Biochemist: The target is a DUF1540 domain-containing protein from Clostridium: MNKLGCSAMDCVNNISGLCSANVILVTGHDASSSSGTQCGTFAEKSFKNAVTSVGNTNYVGELKQIFSNNSEILMSPEVKCEARKCAYNKRGECSADNLVIFGPEARSSYGTACETFIEG

The starting antibody Fv, numbered sequentially along each chain, is: VH: EVQLVESGAEVKKPGSSVKVSCKASGDNVLYSIYSWVRQAPGQGLEWMGGIVPIHGIENYAQKFQGRVTITADESTSTAYMELSSLRSEDTAVYYCARLGVYYNEDTGDYDIDVVWGQGTTVTVSS VL: QSALTQPASVSGSLGQSVTISCTGSSSDVGDYYNGSWYQQHPGKAPNLMIYDDDRASGVSNRFSGSKSGNTASLTISGLQAEDEADYYCSSVADDGTYVFGGGTKLTVL

Computed backbone of the complex, before any changes:
């Protein structure tokens, strides 16, 4: 399981810097740096997006995270990735043990980036 | 399993306000969405607004914007709807509804459901 | 303010099938329809039957939901007397509000 931290606090899936989605997609097929990638699953906090995201919510991970003493990340999504030049991309899945999605001011996917991206 | 229990029936005068409570019991879900839906006698269901407590997000039907306030208290698992400037047309049964997830001990899995309160009759008359 | 259109009533004989339609406009249903169906017996709160085209937990397999374009359908097969009720569709509209259809009264003959 990848352990993901996310600074996009305006995302409906962001709970205290963690991601409650079951699956996310990092986009940026031809990206050669972090700035060319985005979290394609980003959805701005709104009533509509809260309702429509219920089917992609990691309820098991939420329970595990609640009953932990916050010693480690237990709630994290499966990370699929389109960024073919990333060293961690193994057949469209991220192989990094720890990921950071950056976008503290993001209002859309374009305001986010995979900070863990390494060209290889 | 979630049960939603609403506050009791109310008789109100025009121009006043009413606040209906909705207490959820029997679960430990982290993510829920409460809606308030009313039904006038002989009429259909009318969504008034909703709240997502974990995110502090509210939304209201335009018809009720400015007259309705929906809040939630996570510590007591209770949602509230307050409707102000009451008119006779506001006479209705007021339901709370919760979209959420409950744990099914028989399957060891989580199910998505929408659970409704029993309804609160609000009568507005002079 | 119902932006979802349902027939006012439908009827069917015991053991037959009926389908209740629910049609919205593109501004009210949008490209990502996420609709639900509720059953309401007289004097009782509504009960969830279909969420996003899947049966709710504990709901008979006689009930099924489907959608195509701006139209959702609830199909009830093997009609029984207790199926006589009002049925409502719902969706999240493009403006972020939740909407109900006007309701369909099902009469079992």
């Amino acid at each position: 399981m990848n352990k993901l931290g996310c600074s996009a606090m305006d995302c409906v899936n962001n709970i205290s810097g963690l991601c409650s989605a079951n699956v996310i997609l990092v986009t940026g097929h031809d990206a050669s740096s972090s700035s060319g990638t985005q979290c394609g699953t980003f959805a701005e906090k709104s009533f509509k997006n809260a309702v429509t995201s219920v089917g992609n919510t990691n309820y098991v991970g939420e329970l595990k995270q609640i009953f932990s003493n916050n010693s480690e990340i237990l709630m994290s999504p499966e990370v699929k990735c389109e960024a073919r030049k990333c060293a961690y991309n193994k057949r469209g899945e991220c192989s990094a043990d720890n990921l950071v999605i950056f976008g503290p001011e993001a209002r859309s996917s374009y305001g986010t980036a995979c900070e863990t991206f390494i060209e290889g | 399993e979630v049960q939603l229990v609403e506050s009791g029936a109310e008789v109100k005068k025009p121009g006043s306000s009413v606040k209906v409570s909705c207490k959820a019991s029997g679960d430990n879900v982290l993510y829920s969405i409460y809606s308030w839906v009313r039904q006038a006698p002989g009429q259909g269901l009318e969504w008034m607004g909703g709240i997502v407590p974990i995110h502090g997000i509210e939304n209201y039907a335009q018809k009720f914007q400015g007259r309705v306030t929906i809040t939630a208290d996570e510590s007591t698992s209770t949602a509230y709807m307050e409707l102000s400037s009451l008119r006779s047309e506001d006479t209705a049964v007021y339901y709370c509804a919760r979209l959420g997830v409950y744990y099914n001990e028989d399957t060891g899995d989580y199910d998505i459901d929408v659970v409704w309160g029993q309804g609160t009759t609000v009568t507005v008359s002079s | 303010q119902s932006a979802l259109t349902q027939p006012a009533s439908v009827s069917g004989s015991l053991g037959q099938s009926v389908t209740i339609s629910c049609t919205g406009s593109s501004s009210d249903v949008g490209d990502y329809y996420n609709g639900s169906w509720y059953q309401q017996h007289p004097g009782k709160a509504p009960n969830l039957m279909i969420y996003d085209d899947d049966r709710a937990s504990g709901v008979s397999n006689r009930f099924s939901g489907s959608k195509s374009g701006n139209t959702a359908s609830l199909t009830i097969s093997g009609l029984q007397a207790e199926d006589e009720a009002d049925y409502y569709c719902s969706s999240v509209a493009d403006d972020g509000t939740y909407v109900f259809g006007g309701g369909t009264k099902l009469t079992v003959l």

All structures and binding outcomes here are computed rather than measured.

For the first step, is heavy-chain L30I with L99I favourable for binding?

Structural biologist: No, it is predicted to be unfavourable, so we keep the starting design. There, heavy-chain L30 rests against target E62 and I66, and heavy-chain L99 against target V54. Isoleucine branches closer to the backbone and may fit differently, but the variant has no reliable pose to implicate either swap.

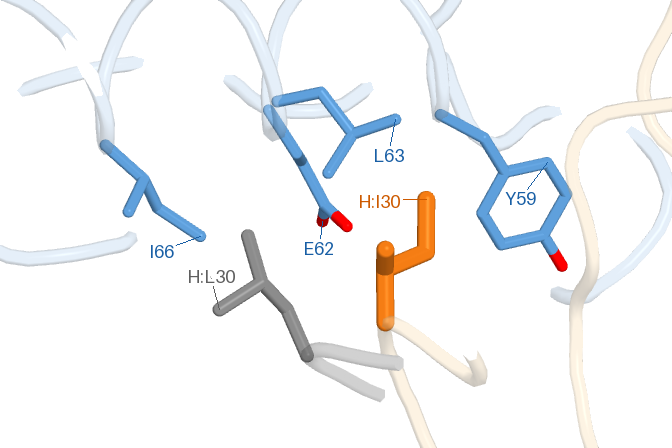
Heavy-chain L30I is overlaid on the earlier pose near target Y59, E62, L63 and I66, with the old side chain gray, the new orange and target residues blue. Throughout, dashed lines are the polar contacts of just the one model drawn; the discussion ignores those that don't recur across predictions.

Biochemist: Should heavy-chain G50F be considered a downgrade?

Structural biologist: Yes, a large predicted downgrade. This CDR-H2 glycine only grazes target F47. The variant cannot be placed reliably, but a phenyl ring may crowd the heavy-chain residues already surrounding that target side chain.

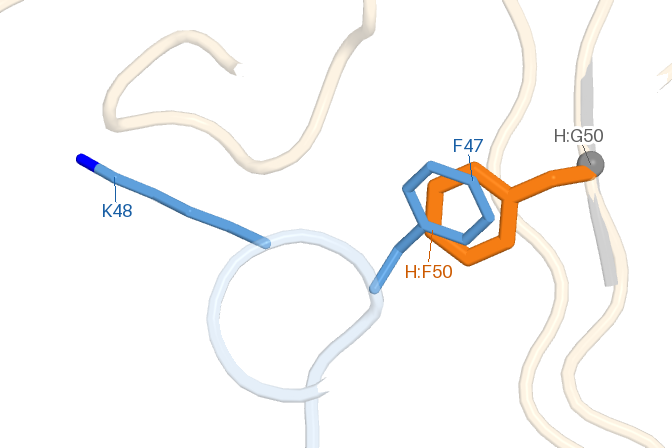
Heavy-chain G50F is overlaid on the earlier pose beside target F47 and K48.

Biochemist: Does light-chain V92L leave binding increased, decreased or unchanged?

Structural biologist: Greatly increased in the prediction, and this becomes the working design. Both side chains at this CDR-L3 position meet target K48 and V51, but the longer leucine probably fills the space better. Elsewhere, light-chain Y98 gains contact with target F47, while heavy-chain Y31 reaches target T57 and forms a backbone hydrogen bond to target E62.

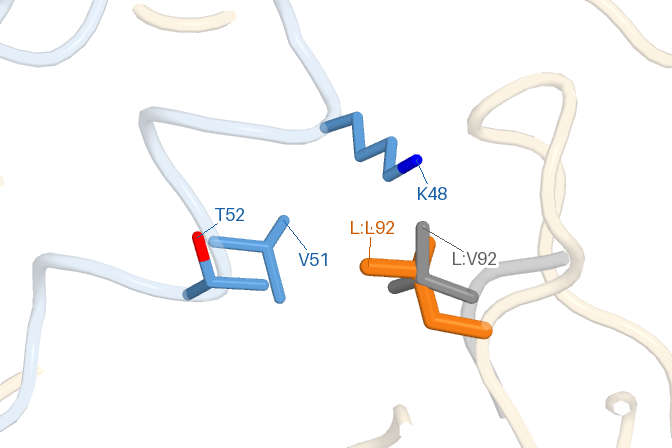
Light-chain V92L is shown with target K48, V51 and T52.

Biochemist: Can I order light-chain G96Y without worrying about losing binding?

Structural biologist: No, predicted binding drops sharply. This CDR-L3 glycine lies at the edge of target F47 and K48. Tyrosine might crowd them or strain the loop, though no dependable pose emerges to settle it.

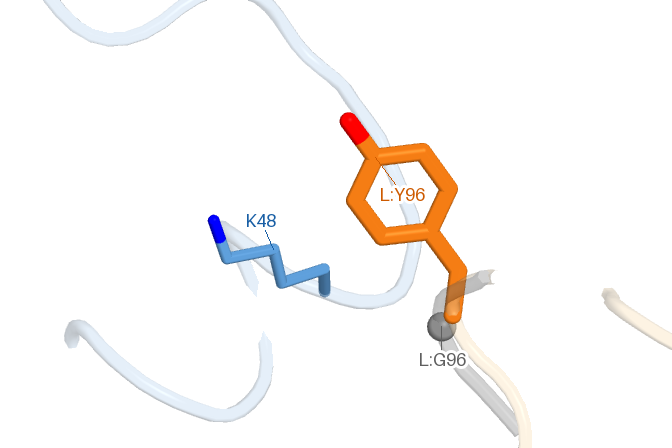
Light-chain G96Y is shown beside target K48.

Biochemist: Would light-chain Y32F be preferred over the working design?

Structural biologist: No, neither is predicted to bind better, so tyrosine stays. Neither ring holds a steady target contact from CDR-L1 here, which may explain why the hydroxyl is dispensable.

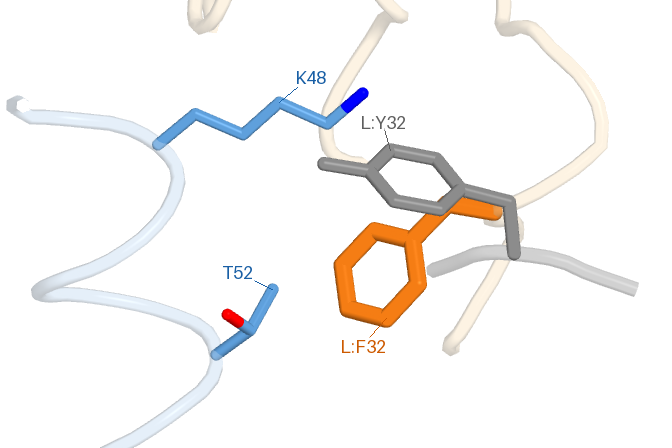
Light-chain Y32F is shown near target K48 and T52.

Biochemist: Is heavy-chain D27E with Y31I a favourable step?

Structural biologist: Yes, predicted binding improves, and both CDR-H1 swaps are kept. Heavy-chain Y31 hydrogen-bonds to target A50 and E62 and lies against A50, V54 and T57. Isoleucine instead meets target Y59 and L63, a hydrophobic helical surface that plausibly suits it. Heavy-chain I54 also gains target E62 and I66. Heavy-chain position 27 goes from brushing target Y59 to no steady contact, but the swaps' contributions cannot be separated.

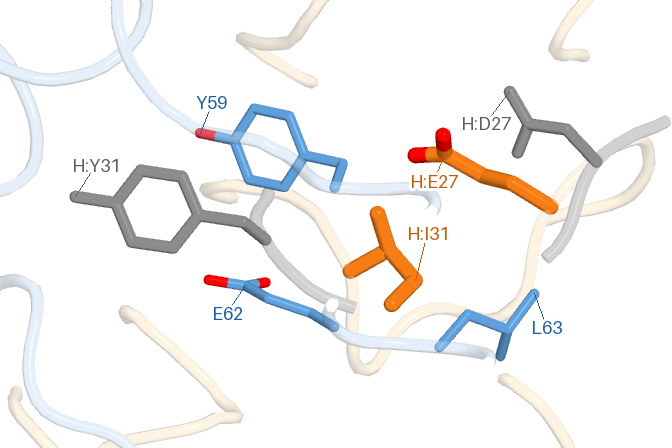
Heavy-chain Y31I and D27E are shown near target Y59, E62 and L63, with the old binder overlaid on the new pose.

Biochemist: Is heavy-chain G100A with light-chain Y51D a downgrade?

Structural biologist: Yes, a severe one in the prediction. The CDR-H3 glycine skims target V54 and the framework tyrosine skims target V51, while neither replacement keeps steady contact. Heavy-chain I33, I54 and L99 lose target A50, I66 and V51, respectively. A stiffer loop or a charge near this hydrophobic patch could be responsible.

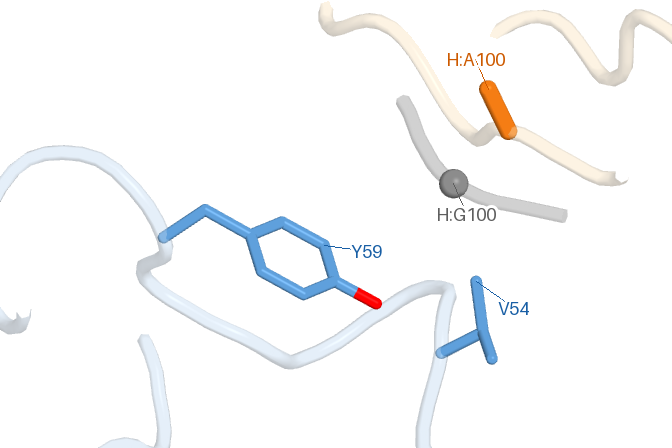
Heavy-chain G100A is shown with target V54 and Y59.

Biochemist: How would you classify binding after heavy-chain I57L with G100N?

Structural biologist: Greatly decreased, as modelled. In CDR-H2, heavy-chain I57 spans target K45, S46 and F47, whereas leucine retains only S46. The asparagine finds no steady partner. Heavy-chain I33 loses target A50, and heavy-chain I54 loses target I15 and E62. New contacts with target Y59 and L63 apparently cannot compensate.

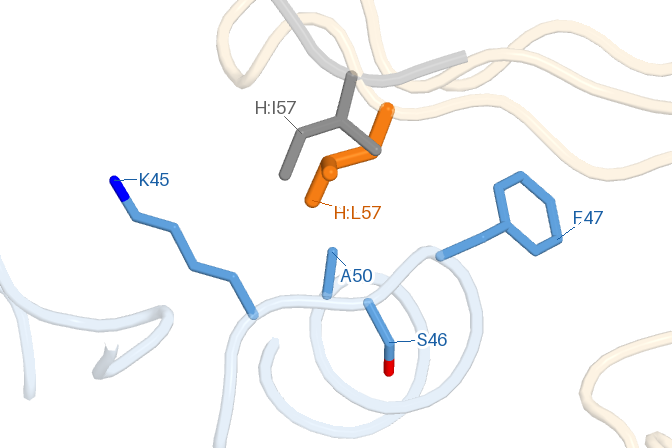
Heavy-chain I57L is shown with target K45, S46, F47 and A50.

Biochemist: Can I order heavy-chain I57M with V101I without risking binding?

Structural biologist: No, binding is expected to fall steeply. The local contacts don't explain it: methionine keeps target K45, S46 and F47, and the CDR-H3 isoleucine adds target V54 to Y59. However, heavy-chain I33 and I54 suffer the same losses as in the previous step, suggesting that the wider interface shifts.

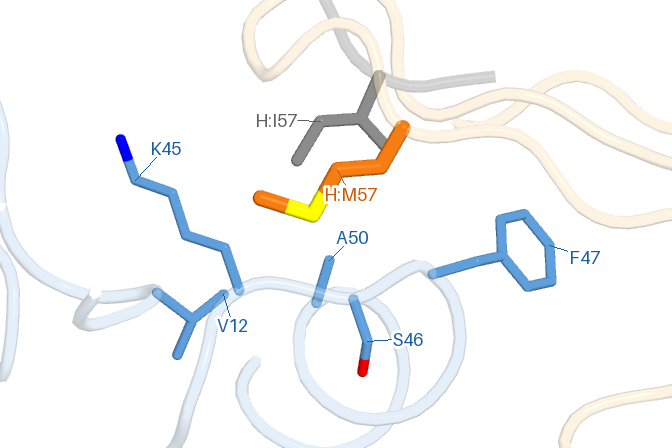
Heavy-chain I57M is shown with target V12, K45, S46, F47 and A50.

Biochemist: Would heavy-chain I112L with light-chain Y98F engage the target better?

Structural biologist: No, predicted binding is similar, so neither is kept. Leucine preserves the CDR-H3 contact with target V54. Phenylalanine retains target V51 and adds F47, while heavy-chain L99 loses target V51. These conservative swaps seem merely to redistribute hydrophobic contact.

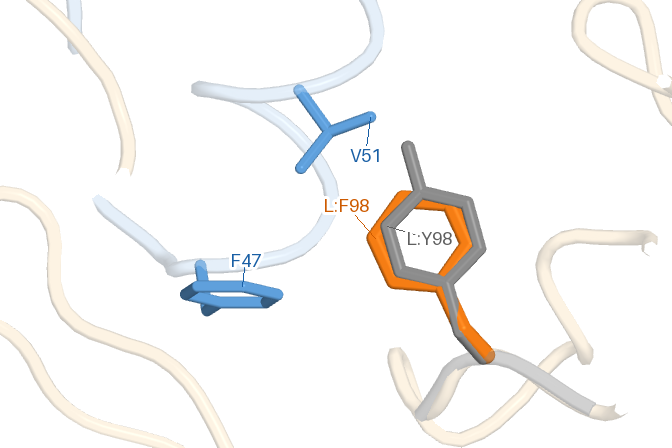
Light-chain Y98F is shown with target F47 and V51.

Biochemist: Is heavy-chain Y110D favourable?

Structural biologist: It is neutral in the prediction, and tyrosine stays. This CDR-H3 ring leans on target V60, whereas aspartate only brushes target N22, so the ring's contact probably contributes little.

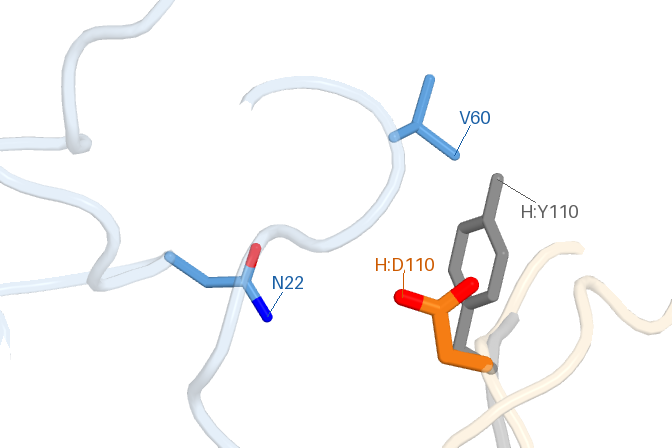
Heavy-chain Y110D is shown with target N22 and V60.

Biochemist: Is heavy-chain Y110D a downgrade when paired with I54V?

Structural biologist: No, it is modelled as a lateral move, leaving the working design unchanged. The shorter CDR-H2 valine keeps target I15 but loses E62 and I66, and aspartate gives up target V60. Fresh contacts from heavy-chain V29 and L30, including a backbone hydrogen bond to target E62, may offset the losses.

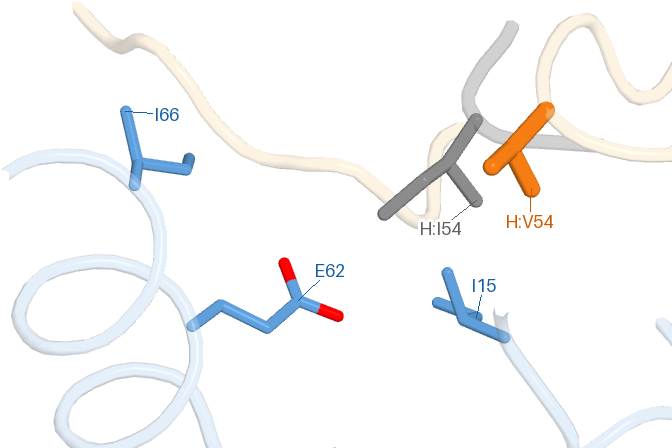
Heavy-chain I54V is shown with target I15, E62 and I66.

Biochemist: Does heavy-chain L30I with S32G increase binding, decrease it or leave it unchanged?

Structural biologist: Predicted binding increases, and both swaps join the working design. Isoleucine keeps target I66 and adds F67, while glycine, like serine, only grazes target Y59. Heavy-chain I31 gains target E62, although light-chain D94 loses its salt bridge to target K48. Glycine may let CDR-H1 settle against the hydrophobic helix. Since heavy-chain L30I also appears in the unfavourable first step, its context or accompanying swap probably matters.

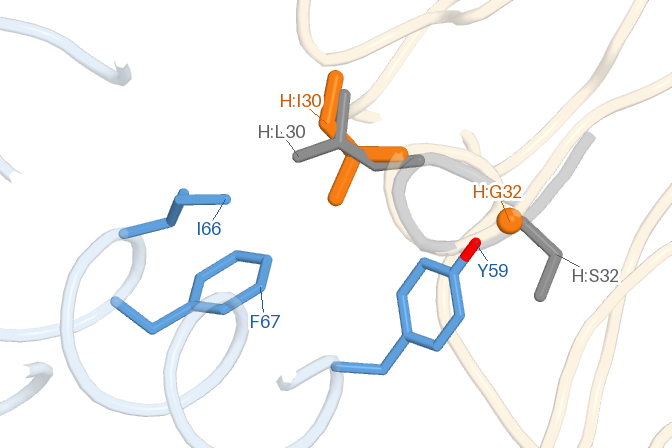
Heavy-chain L30I and S32G are shown with target Y59, I66 and F67.

Biochemist: Can I order heavy-chain Y110R with light-chain Y98D without losing binding?

Structural biologist: Yes, predicted binding holds steady, though neither swap is adopted. Heavy-chain Y110 now has no steady partner, and arginine merely skims target N22. The light-chain aspartate gives up tyrosine's contacts with target F47 and V51, and the contacts don't explain why that is tolerated.

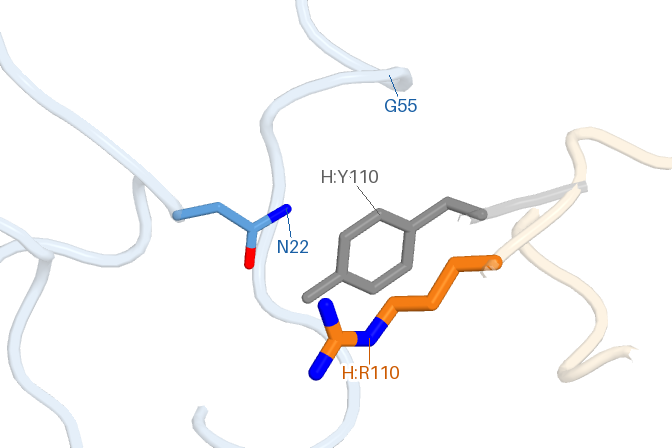
Heavy-chain Y110R is shown near target N22 and G55.

Biochemist: Which design is best overall?

Structural biologist: The one carrying light-chain V92L and heavy-chain D27E, L30I, Y31I and S32G. It has a confidently modelled interface and is predicted to bind far better than the start: VH: EVQLVESGAEVKKPGSSVKVSCKASGENVIIGIYSWVRQAPGQGLEWMGGIVPIHGIENYAQKFQGRVTITADESTSTAYMELSSLRSEDTAVYYCARLGVYYNEDTGDYDIDVVWGQGTTVTVSS VL: QSALTQPASVSGSLGQSVTISCTGSSSDVGDYYNGSWYQQHPGKAPNLMIYDDDRASGVSNRFSGSKSGNTASLTISGLQAEDEADYYCSSLADDGTYVFGGGTKLTVL

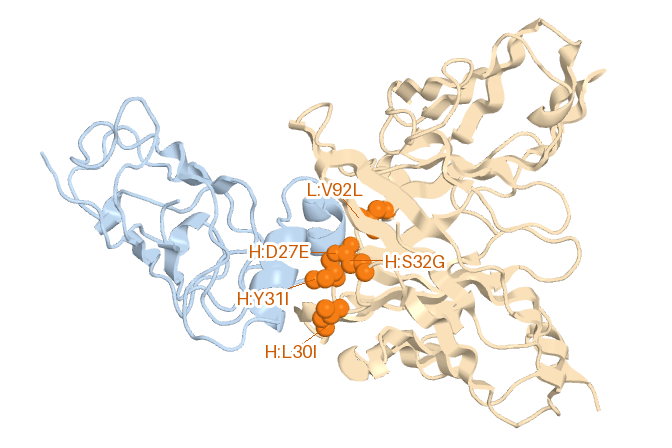
The whole final complex shows the target in pale blue, the binder in pale orange and the changed side chains as orange spheres.

Biochemist: What does this target want from a binder?

Structural biologist: The predictions favour hydrophobic coverage of its helices, mostly by branched aliphatic side chains. Heavy-chain I30, I31 and I54 together cover target Y59, E62, L63, I66 and F67. Heavy-chain I33, W47, V52 and I57 surround target F47, and heavy-chain L99 and I112 meet target V54. Heavy-chain H55 adds a hydrogen bond to the target V12 backbone. Leucine at light-chain 92, against target K48 and V51, is the only gain traced to a single swap.

Heavy-chain 110 tolerates either charge, and light-chain 32 needs no hydroxyl. The predictions argue against bulky rings replacing glycine at heavy-chain 50 or light-chain 96. They also favour preserving heavy-chain I57, G100 and V101 and light-chain Y51, though that evidence comes only from paired swaps.